The target is the DUF1285 domain-containing protein from Myxococcia, and the binder is a 73-residue minibinder.

Target sequence: MSGKQNGIPTFHPTETESLHSIPTRFLVDGLLSFRTEGGWFFRGEKIDHKGTQRFLSAQLQRNEEGQYWVVNGPQRVLVEIEDVPFLIMSIDCQQEALVLLLNDGTEDILDPERFFLAEDGVMYAEVKSGKAGAKEGEGHLAMLSRQAVFQISDLFEEGEDGGFVLQWKGERFPIKPRTASVE

Starting binder sequence: MSKKERIEEKARDILGGFENFSKMLQRALKYAENGEDEEEVVAELEFIRNQPTNFFSYSFSELIKIIKEEEDE

Predicted structure:
């Protein structure tokens, strides 16, 4: 059987292959977009079904060029990302870990060294290190929801230089300015 | 959350998926009838062909897994 079906080549990744090596695309610009407010949009209309939204977020993969794709079996769709690919819905401050709940329904652990503040007051963290197309030691930016900020806010302190620090397990972690180093 | 509640929640999610994909299909067919951009209509139909299949395959497997769970204490 050829690797093509209806003029769209079929790709069946069997392992940890990156999106860079995937040969198949059926792409229409603007088909899918992800917005930090409102979630997923299909051809400009909001997808109201939360199960579908979580499922789409779980399919996100970043290629070597920093572009995000929904990848599901043979389907590859380029996603227009408004700001960041993921959202942190809540933070559970446990004794040993700051546990994040992401918008794809999965959990992660906050790395205090990878926690950022933008000039407009919005907070971000890196998530899914080494997953979804990220190399080991690299993550994806996620925006903290208002609820997540509230849940972790008791750990914030103002530093001597007017910046903010995250105080965690007896250590102080400067909250870094957000950069656009990840495309 | 109880086993019963988890089953009910997952079942609602699956039912909502049927409604969602039906609405998307109806929109795509309406655009096709109106002579909208053929390439975009084809891309939408290809998306709908694959996404529901995999969503339901995953979602039904999850529901079946919940139903088969032994009591955990």
């Amino acid at each position: 059987m050829s690797g093509k079906q209806n003029g769209i080549p079929t790709f069946h990744p069997t392992e940890t292959e990156s999106l860079h090596s995937i040969p198949t695309r059926f792409l229409v610009d603007g088909l899918l977009s992800f917005r930090t407010e409102g979630g997923w949009f299909f051809r400009g209309e909001k997808i109201d079904h939360k199960g579908t939204q979580r499922f789409l977020s779980a399919q996100l993969q970043r290629n070597e060029e920093g572009q995000y794709w929904v990848v599901n079996g043979p389907q590859r769709v380029l996603v227009e990302i408004e700001d960041v690919p993921f959202l942190i819905m809540s933070i559970d401050c446990q004794q040993e870990a700051l546990v994040l709940l992401l918008n794809d329904g999965t959990e992660d652990i906050l790395d205090p060294e990878r926690f950022f503040l933008a000039e407009d007051g919005v907070m971000y963290a890196e998530v899914k290190s080494g997953k979804a197309g990220a190399k080991e030691g690299e993550g994806h930016l996620a925006m903290l929801s208002r609820q997540a900020v509230f849940q972790i806010s008791d750990l914030f302190e103002e530093g001597e230089d007017g910046g903010f620090v995250l105080q965690w397990k007896g250590e102080r972690f400067p909250i870094k300015p957000r950069t656009a180093s990840v495309e | 959350m109880s086993k019963k509640e988890r089953i009910e929640e997952k079942a609602r999610d699956i039912l909502g998926g049927f409604e969602n994909f039906s609405k998307m299909l109806q929109r795509a067919l309406k655009y096709a009838e109106n002579g909208e951009d053929e390439e975009e209509v084809v891309a939408e139909l290809e998306f709908i062909r694959n996404q529901p299949t995999n969503f339901f395959s995953y979602s039904f497997s999850e529901l079946i897994k919940i139903i088969k769970e032994e009591e955990d204490e």

Nothing here is measured: the structures and the effects of the swaps alike are the output of a structure prediction model, and no binding data stand behind them.

The starting design is the first incumbent. Its Y31, on helix 1, lies against the target's R43, while N54, on helix 2, packs on the target's F55 and N72 and hydrogen-bonds to N72. What happens in a mutant carrying Y31W and N54T?

Prediction: the pair is computed to be strongly unfavorable, and the incumbent stays. The model finds no reliable placement for this mutant, so there are no new contacts to read. Threonine is shorter than asparagine and lacks its amide, which may cost the contact with N72, but the two swaps come together and the blame can't be divided.

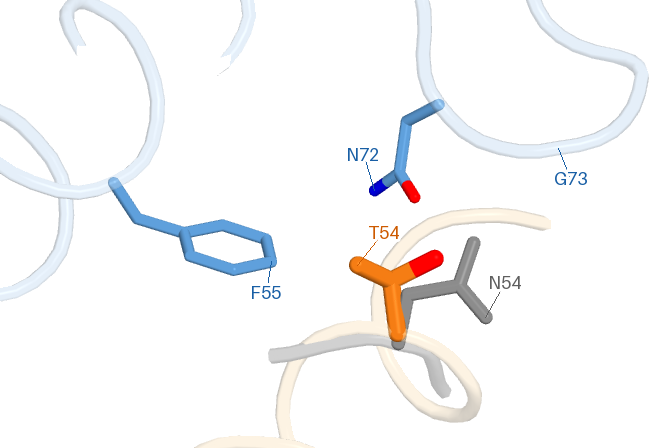
Close-up of the binder swap N54T, old side chain gray and new one orange, laid onto the earlier design's pose, with target residues F55, N72 and G73 in blue. Each close-up shows one of several predicted models, with close polar atoms joined by dashes; the discussion ignores those that don't recur across predictions.

Position 31 comes up again, this time as Y31R, paired with E46Q. In the incumbent, the binder's E46 sits on helix 2, packs on the target's I8 and F26, and makes a hydrogen bond from its backbone to Q75. Does the mutant gain or lose?

Prediction: predicted affinity is much higher, and this mutant becomes the incumbent. R31 still packs on the target's R43, although two positive charges now sit close together. Q46 keeps the backbone hydrogen bond to Q75 but loses the packing on I8 and F26. These contacts don't explain so large a gain, and neither swap can claim it alone.

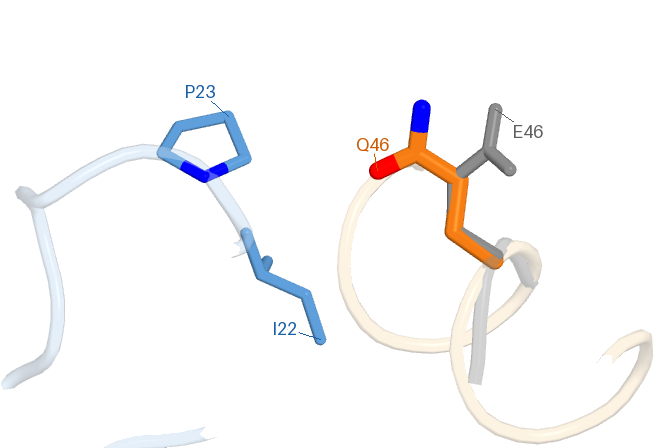
Close-up of the binder swap E46Q, with the old binder laid onto the new pose and target residues I22 and P23 drawn.

On helix 1, the incumbent's G16 only grazes the target's H49, while N20 packs on H49 and hydrogen-bonds to T52. How does a mutant with the larger residues of G16V and N20Q fare?

Prediction: the calculation strongly disfavors it, and the incumbent holds. No dependable pose emerges, so the new side chains' contacts are unknown. Both swaps add bulk where the helix runs close to H49, and crowding is a plausible reason, though the pair doesn't show which swap matters more.

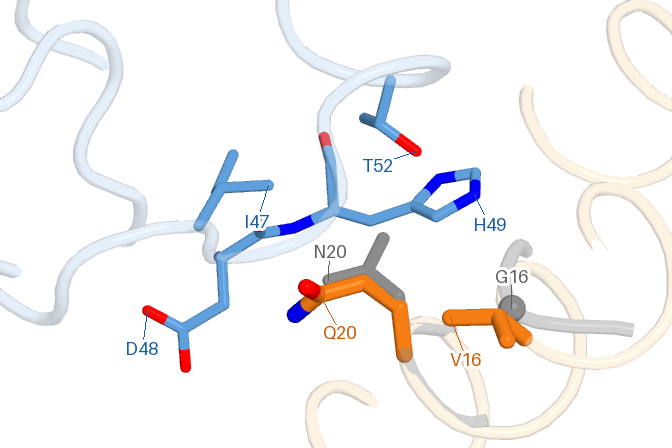
Close-up of the binder swaps N20Q and G16V, laid onto the earlier design's pose, with target residues I47, D48, H49 and T52.

Two neighboring acids on helix 2 change next, through E39D and E40Q. In the incumbent, E39 has only a slight contact with the target's R25, and E40 forms a salt bridge with the target's R43. Does giving up that salt bridge matter?

Prediction: predicted affinity is essentially unchanged, so the incumbent stays. D39 has no lasting contact with the target. Q40 has lost its charge but still packs on the target's R43, and on V28 as well. That remaining packing may offset the lost salt bridge.

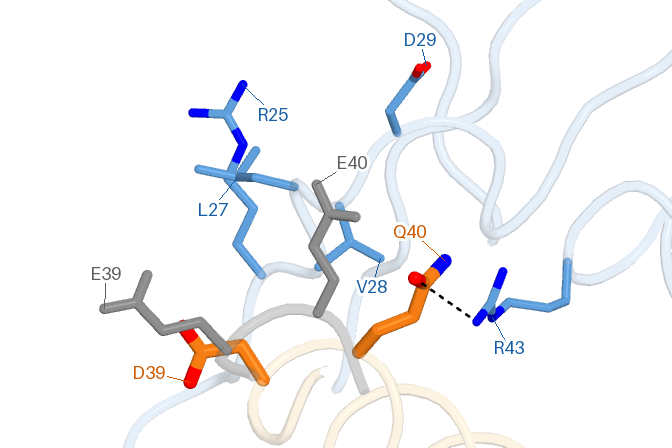
Close-up of the binder swaps E40Q and E39D, with target residues R25, L27, V28, D29 and R43.

The incumbent's F47, on helix 2, is buried against the target's L32, F42, L56 and V77. Across on helix 1, R27 packs on the target's E45 and forms a salt bridge with it. What becomes of a mutant with R27K and F47R?

Prediction: the two swaps together are predicted to impair binding severely, and the incumbent remains. The model can't place this mutant with confidence. R27K keeps the positive charge, whereas F47R puts a charge among greasy target side chains, so F47R is the likelier culprit, though the trial doesn't separate them.

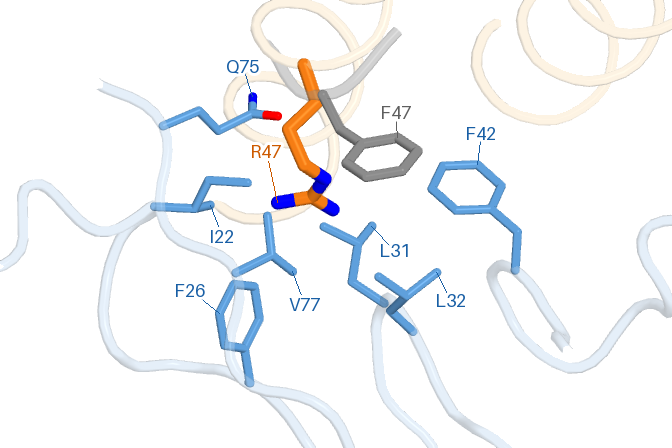
Close-up of the binder swap F47R, laid onto the earlier design's pose, with target residues I22, F26, L31, L32, F42, Q75 and V77.

E44, on helix 2 of the incumbent, packs on the target's F42 and R43 and forms a salt bridge with R43. Farther along the helix, Y58 packs on the target's P9. Can the binder afford E44N together with Y58F?

Prediction: no, the calculation disfavors the mutant by a wide margin, and the incumbent is kept. N44 still packs on the target's F42 and hydrogen-bonds to R43, but without a negative charge it can't form the salt bridge. F58 now packs on the target's F55. The lost charge pairing is a reasonable suspect, with Y58F's share unknown.

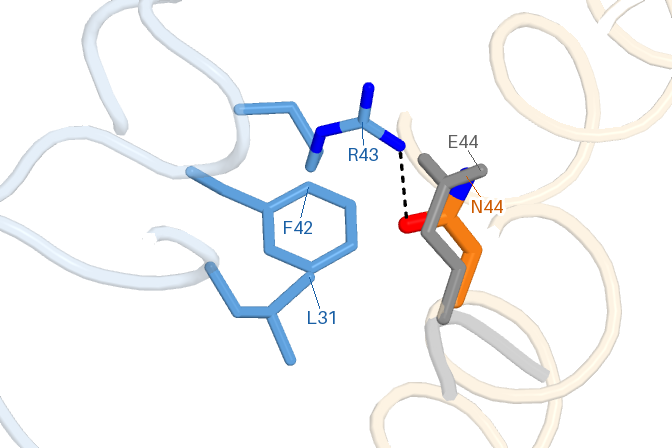
Close-up of the binder swap E44N, with target residues L31, F42 and R43.

Consider two quiet-looking changes, M24L and A43G. M24, on helix 1 of the incumbent, packs on the target's F42, and A43, on helix 2, has only a faint contact with the target's F26. Is this mutant a near-neutral one?

Prediction: far from it, since predicted affinity is much lower and the incumbent survives. There is again no trustworthy pose to inspect. Glycine makes a helix more flexible, which may contribute, but M24L could equally be at fault.

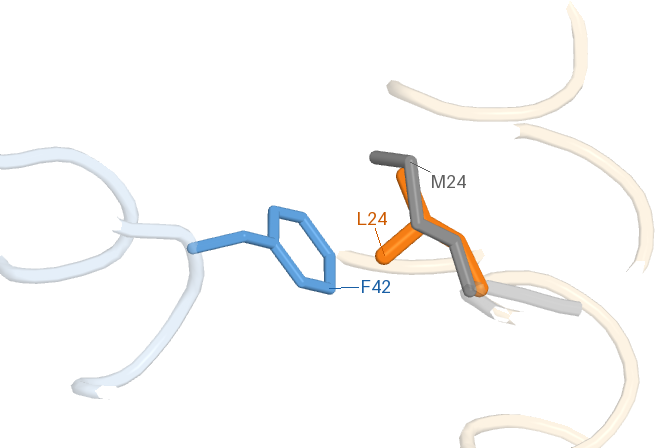
Close-up of the binder swap M24L, with target residue F42.

Now helix 2 changes at two places. Q46E restores the starting residue at a position whose backbone hydrogen-bonds to the target's Q75. Q51L replaces a side chain that packs on the target's L56 and hydrogen-bonds to Q59. Is trading that hydrogen bond for a greasy side chain worthwhile?

Prediction: the mutant is computed to be favorable and becomes the incumbent. E46 keeps its backbone hydrogen bond, and L51 packs on the target's F55. The pose also shifts: the binder's F47 gains N72 and loses L56, N50 gains P74, and F21 loses its packing on T52. Leucine against F55 is a sensible nonpolar match, but the gain belongs to the pair.

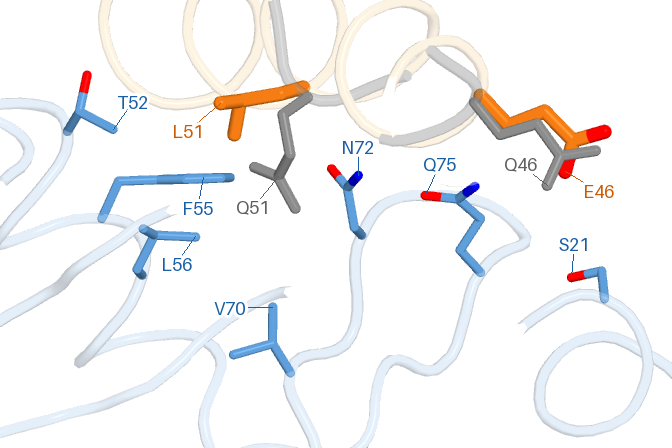
Close-up of the binder swaps Q51L and Q46E, with target residues S21, T52, F55, L56, V70, N72 and Q75.

In the incumbent, F21 on helix 1 lightly touches the target's T52, and E40 on helix 2 holds its salt bridge with the target's R43. What do F21L and E40K do to the mutant?

Prediction: they are predicted to destabilize the complex, and the incumbent stays. L21 has no steady contact, and K40 only grazes the target's D29 and R43. Hydrogen bonds also vanish elsewhere, from the binder's D13 to the backbone of G51, from N20 to T52, and from the backbone of E46 to Q75. Placing a lysine near R43 sets like charges together, a likely part of the cost.

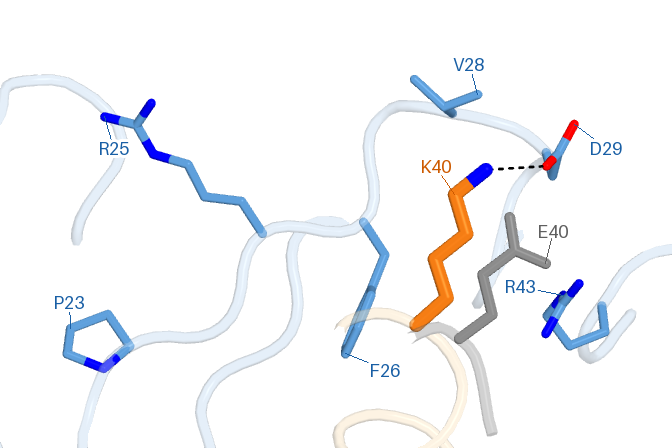
Close-up of the binder swap E40K, with target residues P23, R25, F26, V28, D29 and R43.

F21 changes again, now to a larger aromatic in F21W, alongside E44L. The incumbent's E44 packs on the target's F42 and R43 and pairs its charge with R43. Can extra bulk at 21 make up for a lost charge at 44?

Prediction: it does not, because predicted affinity is far lower, and the incumbent is retained. W21 does pack on the target's T52, and L44 keeps F42 but gives up R43. The binder's E40 gains packing on R43, while R27 loses packing on E45, F47 loses N72 and I48 loses F42. An uncharged leucine can't answer R43's positive charge, which may be the main cost.

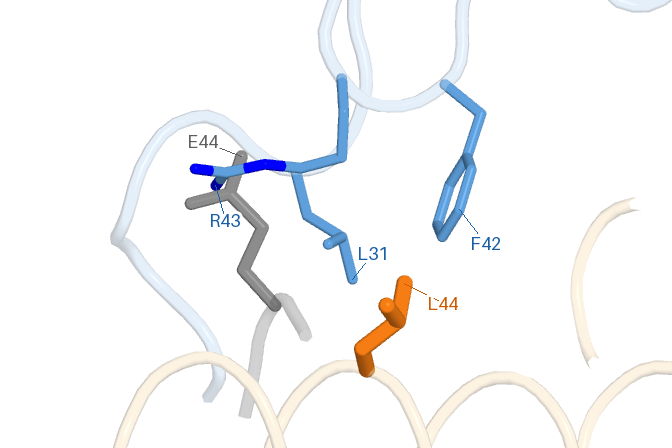
Close-up of the binder swap E44L, with target residues L31, F42 and R43.

Suppose methionine goes in twice on helix 2, as E46M and F55M. In the incumbent, the backbone of E46 hydrogen-bonds to the target's Q75, and the binder's F55 packs on the target's H49, G51 and F55. Is flexible, nonpolar bulk a good substitute?

Prediction: the mutant is disfavored, and the incumbent stays. M46 barely meets the target's F26 and Q75. M55 packs on T52 and F55 but leaves H49 and G51. Nearby, the binder's F47 and L51 gain L56 and N50 gains a backbone hydrogen bond to N72, while F47 loses N72, N50 loses P74 and N54 loses F55. Losing an aromatic ring at 55 may hurt, though E46M clouds the reading.

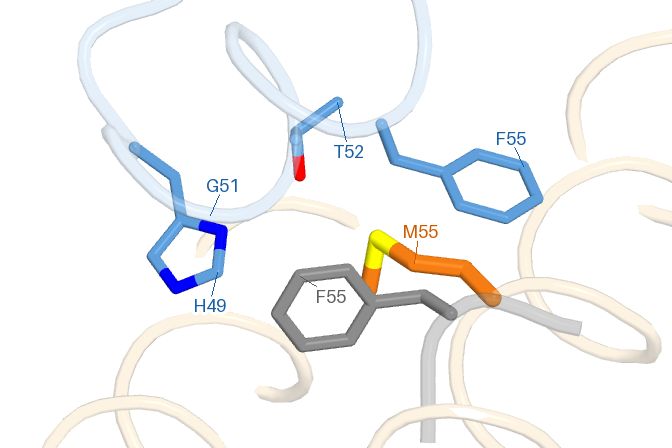
Close-up of the binder swap F55M, with target residues H49, G51, T52 and F55.

R27K returns with a new partner, N54P. The incumbent's R27 packs on the target's E45 and forms a salt bridge with it, and N54 packs on the target's F55 and hydrogen-bonds to N72. Which way does the mutant go?

Prediction: binding is predicted to be impaired, so the incumbent holds. K27 keeps both of its contacts with E45. P54 still packs on F55 but loses the hydrogen bond to N72, and the binder's F47 loses N72 too. Proline fits poorly inside a helix, so N54P is the more likely cause, without proof.

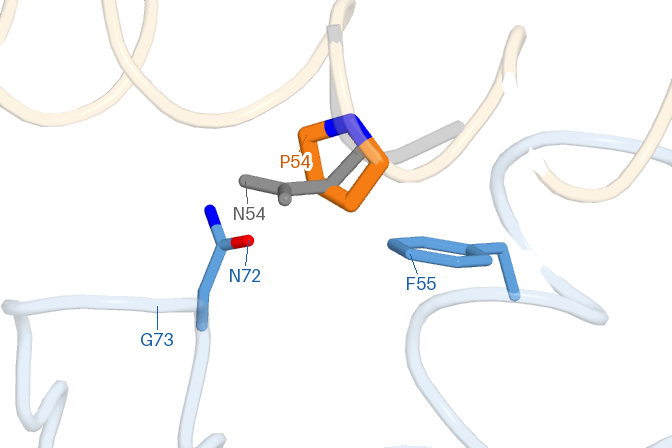
Close-up of the binder swap N54P, with target residues F55, N72 and G73.

What if the same position 54 takes an acid, N54E, while E40Q removes one? In the incumbent, E40 has its salt bridge with the target's R43, and N54 has its packing on F55 and hydrogen bond to N72.

Prediction: the combination is predicted to improve binding, and the mutant becomes the incumbent. Q40's side chain hydrogen-bonds to the backbone of the target's D29 and packs on D29 and R43. E54 packs on F55, N72 and G73, without the old hydrogen bond. The binder's A43 also gains L31, E46 gains a salt bridge with R25, and K10 comes near the like-charged R54. The broader contacts may help, but credit stays with the pair.

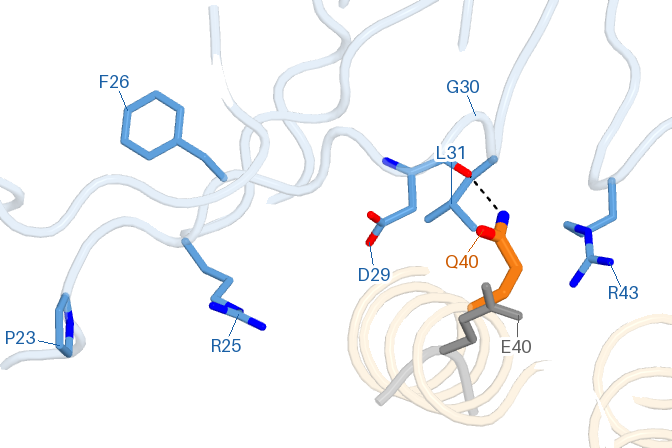
Close-up of the binder swap E40Q, with target residues P23, R25, F26, D29, G30, L31 and R43.

Q40 now hydrogen-bonds to the backbone of the target's D29 and packs on D29 and R43. On helix 1, A28 has no steady contact with the target. How does the incumbent compare with a mutant bearing A28E and Q40I?

Prediction: the incumbent compares well, as the mutant's predicted affinity is lower. E28 only brushes the target's F42, and I40 packs on F26 instead of D29 and R43. The binder's A43 trades L31 for F26, and E46 loses both its salt bridge with R25 and its backbone hydrogen bond to Q75. Isoleucine can't replace glutamine's polar contact, but A28E may be just as responsible.

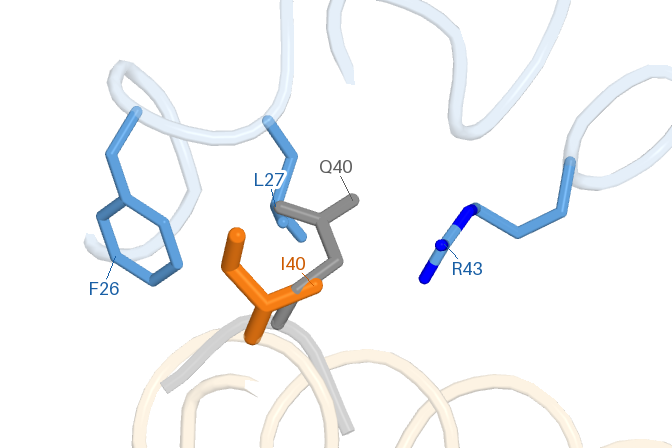
Close-up of the binder swap Q40I, with the old binder laid onto the new pose and target residues F26, L27 and R43.

Q40I can be tried beside a different partner, S61D. S61 lies on helix 2 and has no steady contact with the target in the incumbent. Does the mutant still suffer from losing Q40's hydrogen bond to D29?

Prediction: there is little sign of it, for predicted affinity is about level and the incumbent stays. I40 packs on the target's R43, and D61 still finds no steady contact. The binder's E36 gains a salt bridge with R43, and the backbone of F47 a hydrogen bond to N72. These gains may compensate for the lost polar contact.

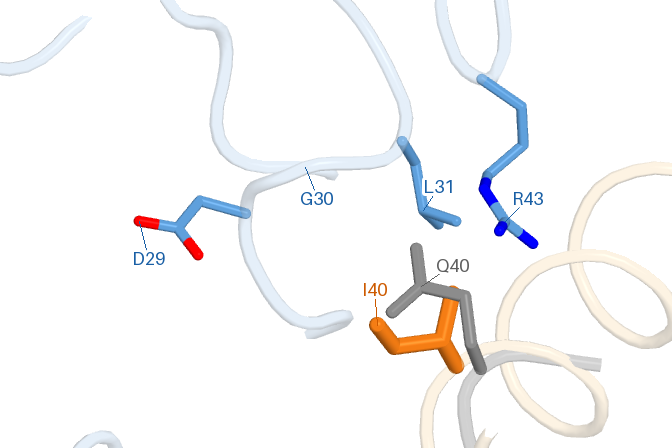
Close-up of the binder swap Q40I, with target residues D29, G30, L31 and R43.

Near the far end of helix 2, the incumbent's E54 packs on the target's F55, N72 and G73, and Y58 packs on F55 and A58. How much is lost when E54G and Y58Q trim both side chains?

Prediction: hardly anything, since the calculation rates the mutant about equal, and the incumbent is kept. G54 only skims F55 and N72, while Q58 still packs on F55. The binder's N50 gains a backbone hydrogen bond to N72, as F47 loses its packing there. This edge appears tolerant, perhaps because Q58 still covers F55.

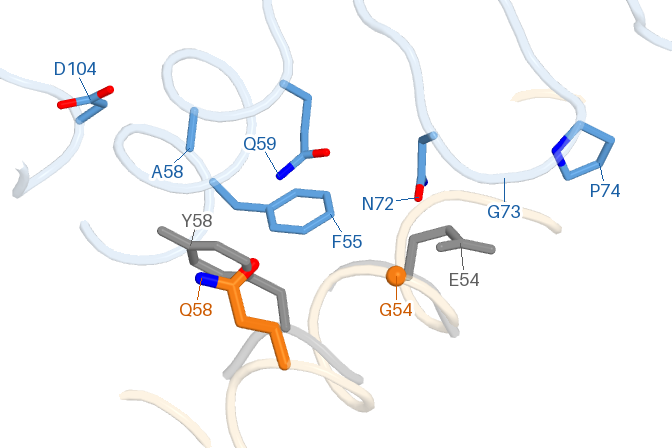
Close-up of the binder swaps Y58Q and E54G, with target residues F55, A58, Q59, N72, G73, P74 and D104.

Two phenylalanines on helix 2 change in the next mutant, F47A and F55Y. The incumbent's F47 packs on the target's L31, L32, F42, N72 and V77, and its F55 packs on H49, G51, T52 and F55. What follows?

Prediction: the mutant is computed to be unfavorable, and the incumbent remains. A47 reaches only F42, while Y55 keeps H49, G51 and F55. The binder's F21 gains T52 and L51 gains L56, but Q40 loses its hydrogen bond to D29, A43 loses L31 and E46 loses its salt bridge with R25. Alanine is too small to fill phenylalanine's place, which probably accounts for much of the loss.

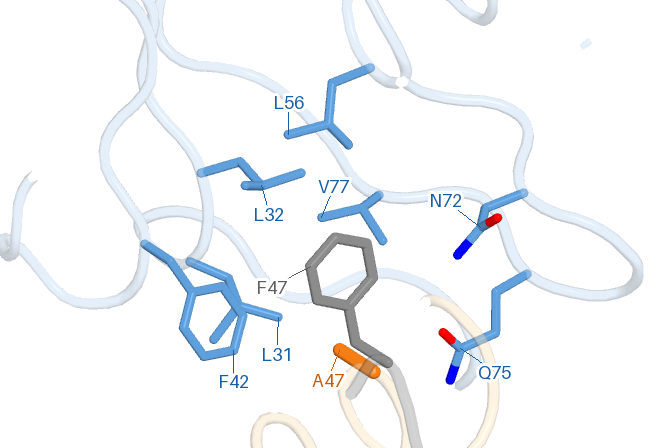
Close-up of the binder swap F47A, with target residues L31, L32, F42, L56, N72, Q75 and V77.

Finally, Q40I joins Y58Q. The incumbent's Q40 has its hydrogen bond to the backbone of D29 and its packing on D29 and R43, while Y58 packs on the target's F55 and A58. Better, worse or level?

Prediction: level, or nearly so, and the incumbent stands. I40 packs on R43 and Q58 on F55. The binder's E36 gains a salt bridge with R43, while K10 moves away from R54, A43 loses L31 and F47 loses N72. The new salt bridge may balance the lost contacts.

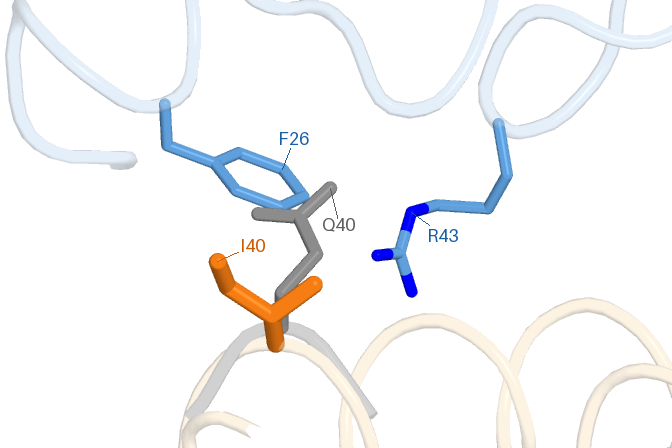
Close-up of the binder swap Q40I, with the old binder laid onto the new pose and target residues F26 and R43.

The overall best is therefore the mutant that brought in E40Q and N54E. It differs from the starting design by Y31R, E40Q, Q51L and N54E, and its predicted affinity is far higher.

Final binder sequence: MSKKERIEEKARDILGGFENFSKMLQRALKRAENGEDEEQVVAELEFIRNLPTEFFSYSFSELIKIIKEEEDE

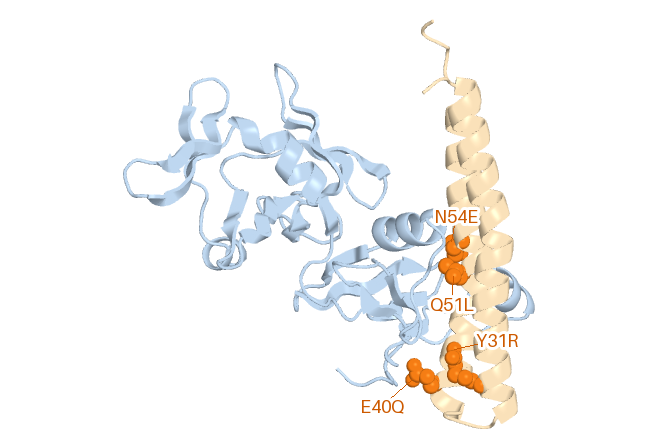
The whole final complex, target pale blue and binder pale orange, with the side chains that differ from the start as orange spheres.

What does this target want from a binder? The predictions favor a large nonpolar side chain at binder position 47, against the target's L31, L32, F42 and V77: arginine and alanine there both appear in losing pairs. They favor an acid at 44 to face R43, since asparagine and leucine each come with a large loss. At 55 an aromatic ring covers H49, G51 and F55; methionine and tyrosine both sit in losing pairs, but tyrosine's partner was F47A, so tyrosine itself remains open.

On helix 1, D13 and N20 make polar contacts around H49, G51, T52 and R54. The predictions favor leaving G16 and N20 small, and M24 and A43 as they are, though each of those warnings rests on one pair. R27 suits E45; lysine keeps that contact, and its two losses came with harsher partners.

Other positions are looser. Position 40 accepts glutamate, glutamine or isoleucine at little predicted cost, while lysine near R43 looks unwise. Glutamine at 58 is tolerated twice. Position 46 works as glutamate or glutamine. At 54, glutamate arrives with a gain and glycine costs little beside Y58Q, but threonine and proline both come with losses. Leucine at 51 and arginine at 31 belong to winning pairs, and arginine's benefit beside R43 remains unexplained.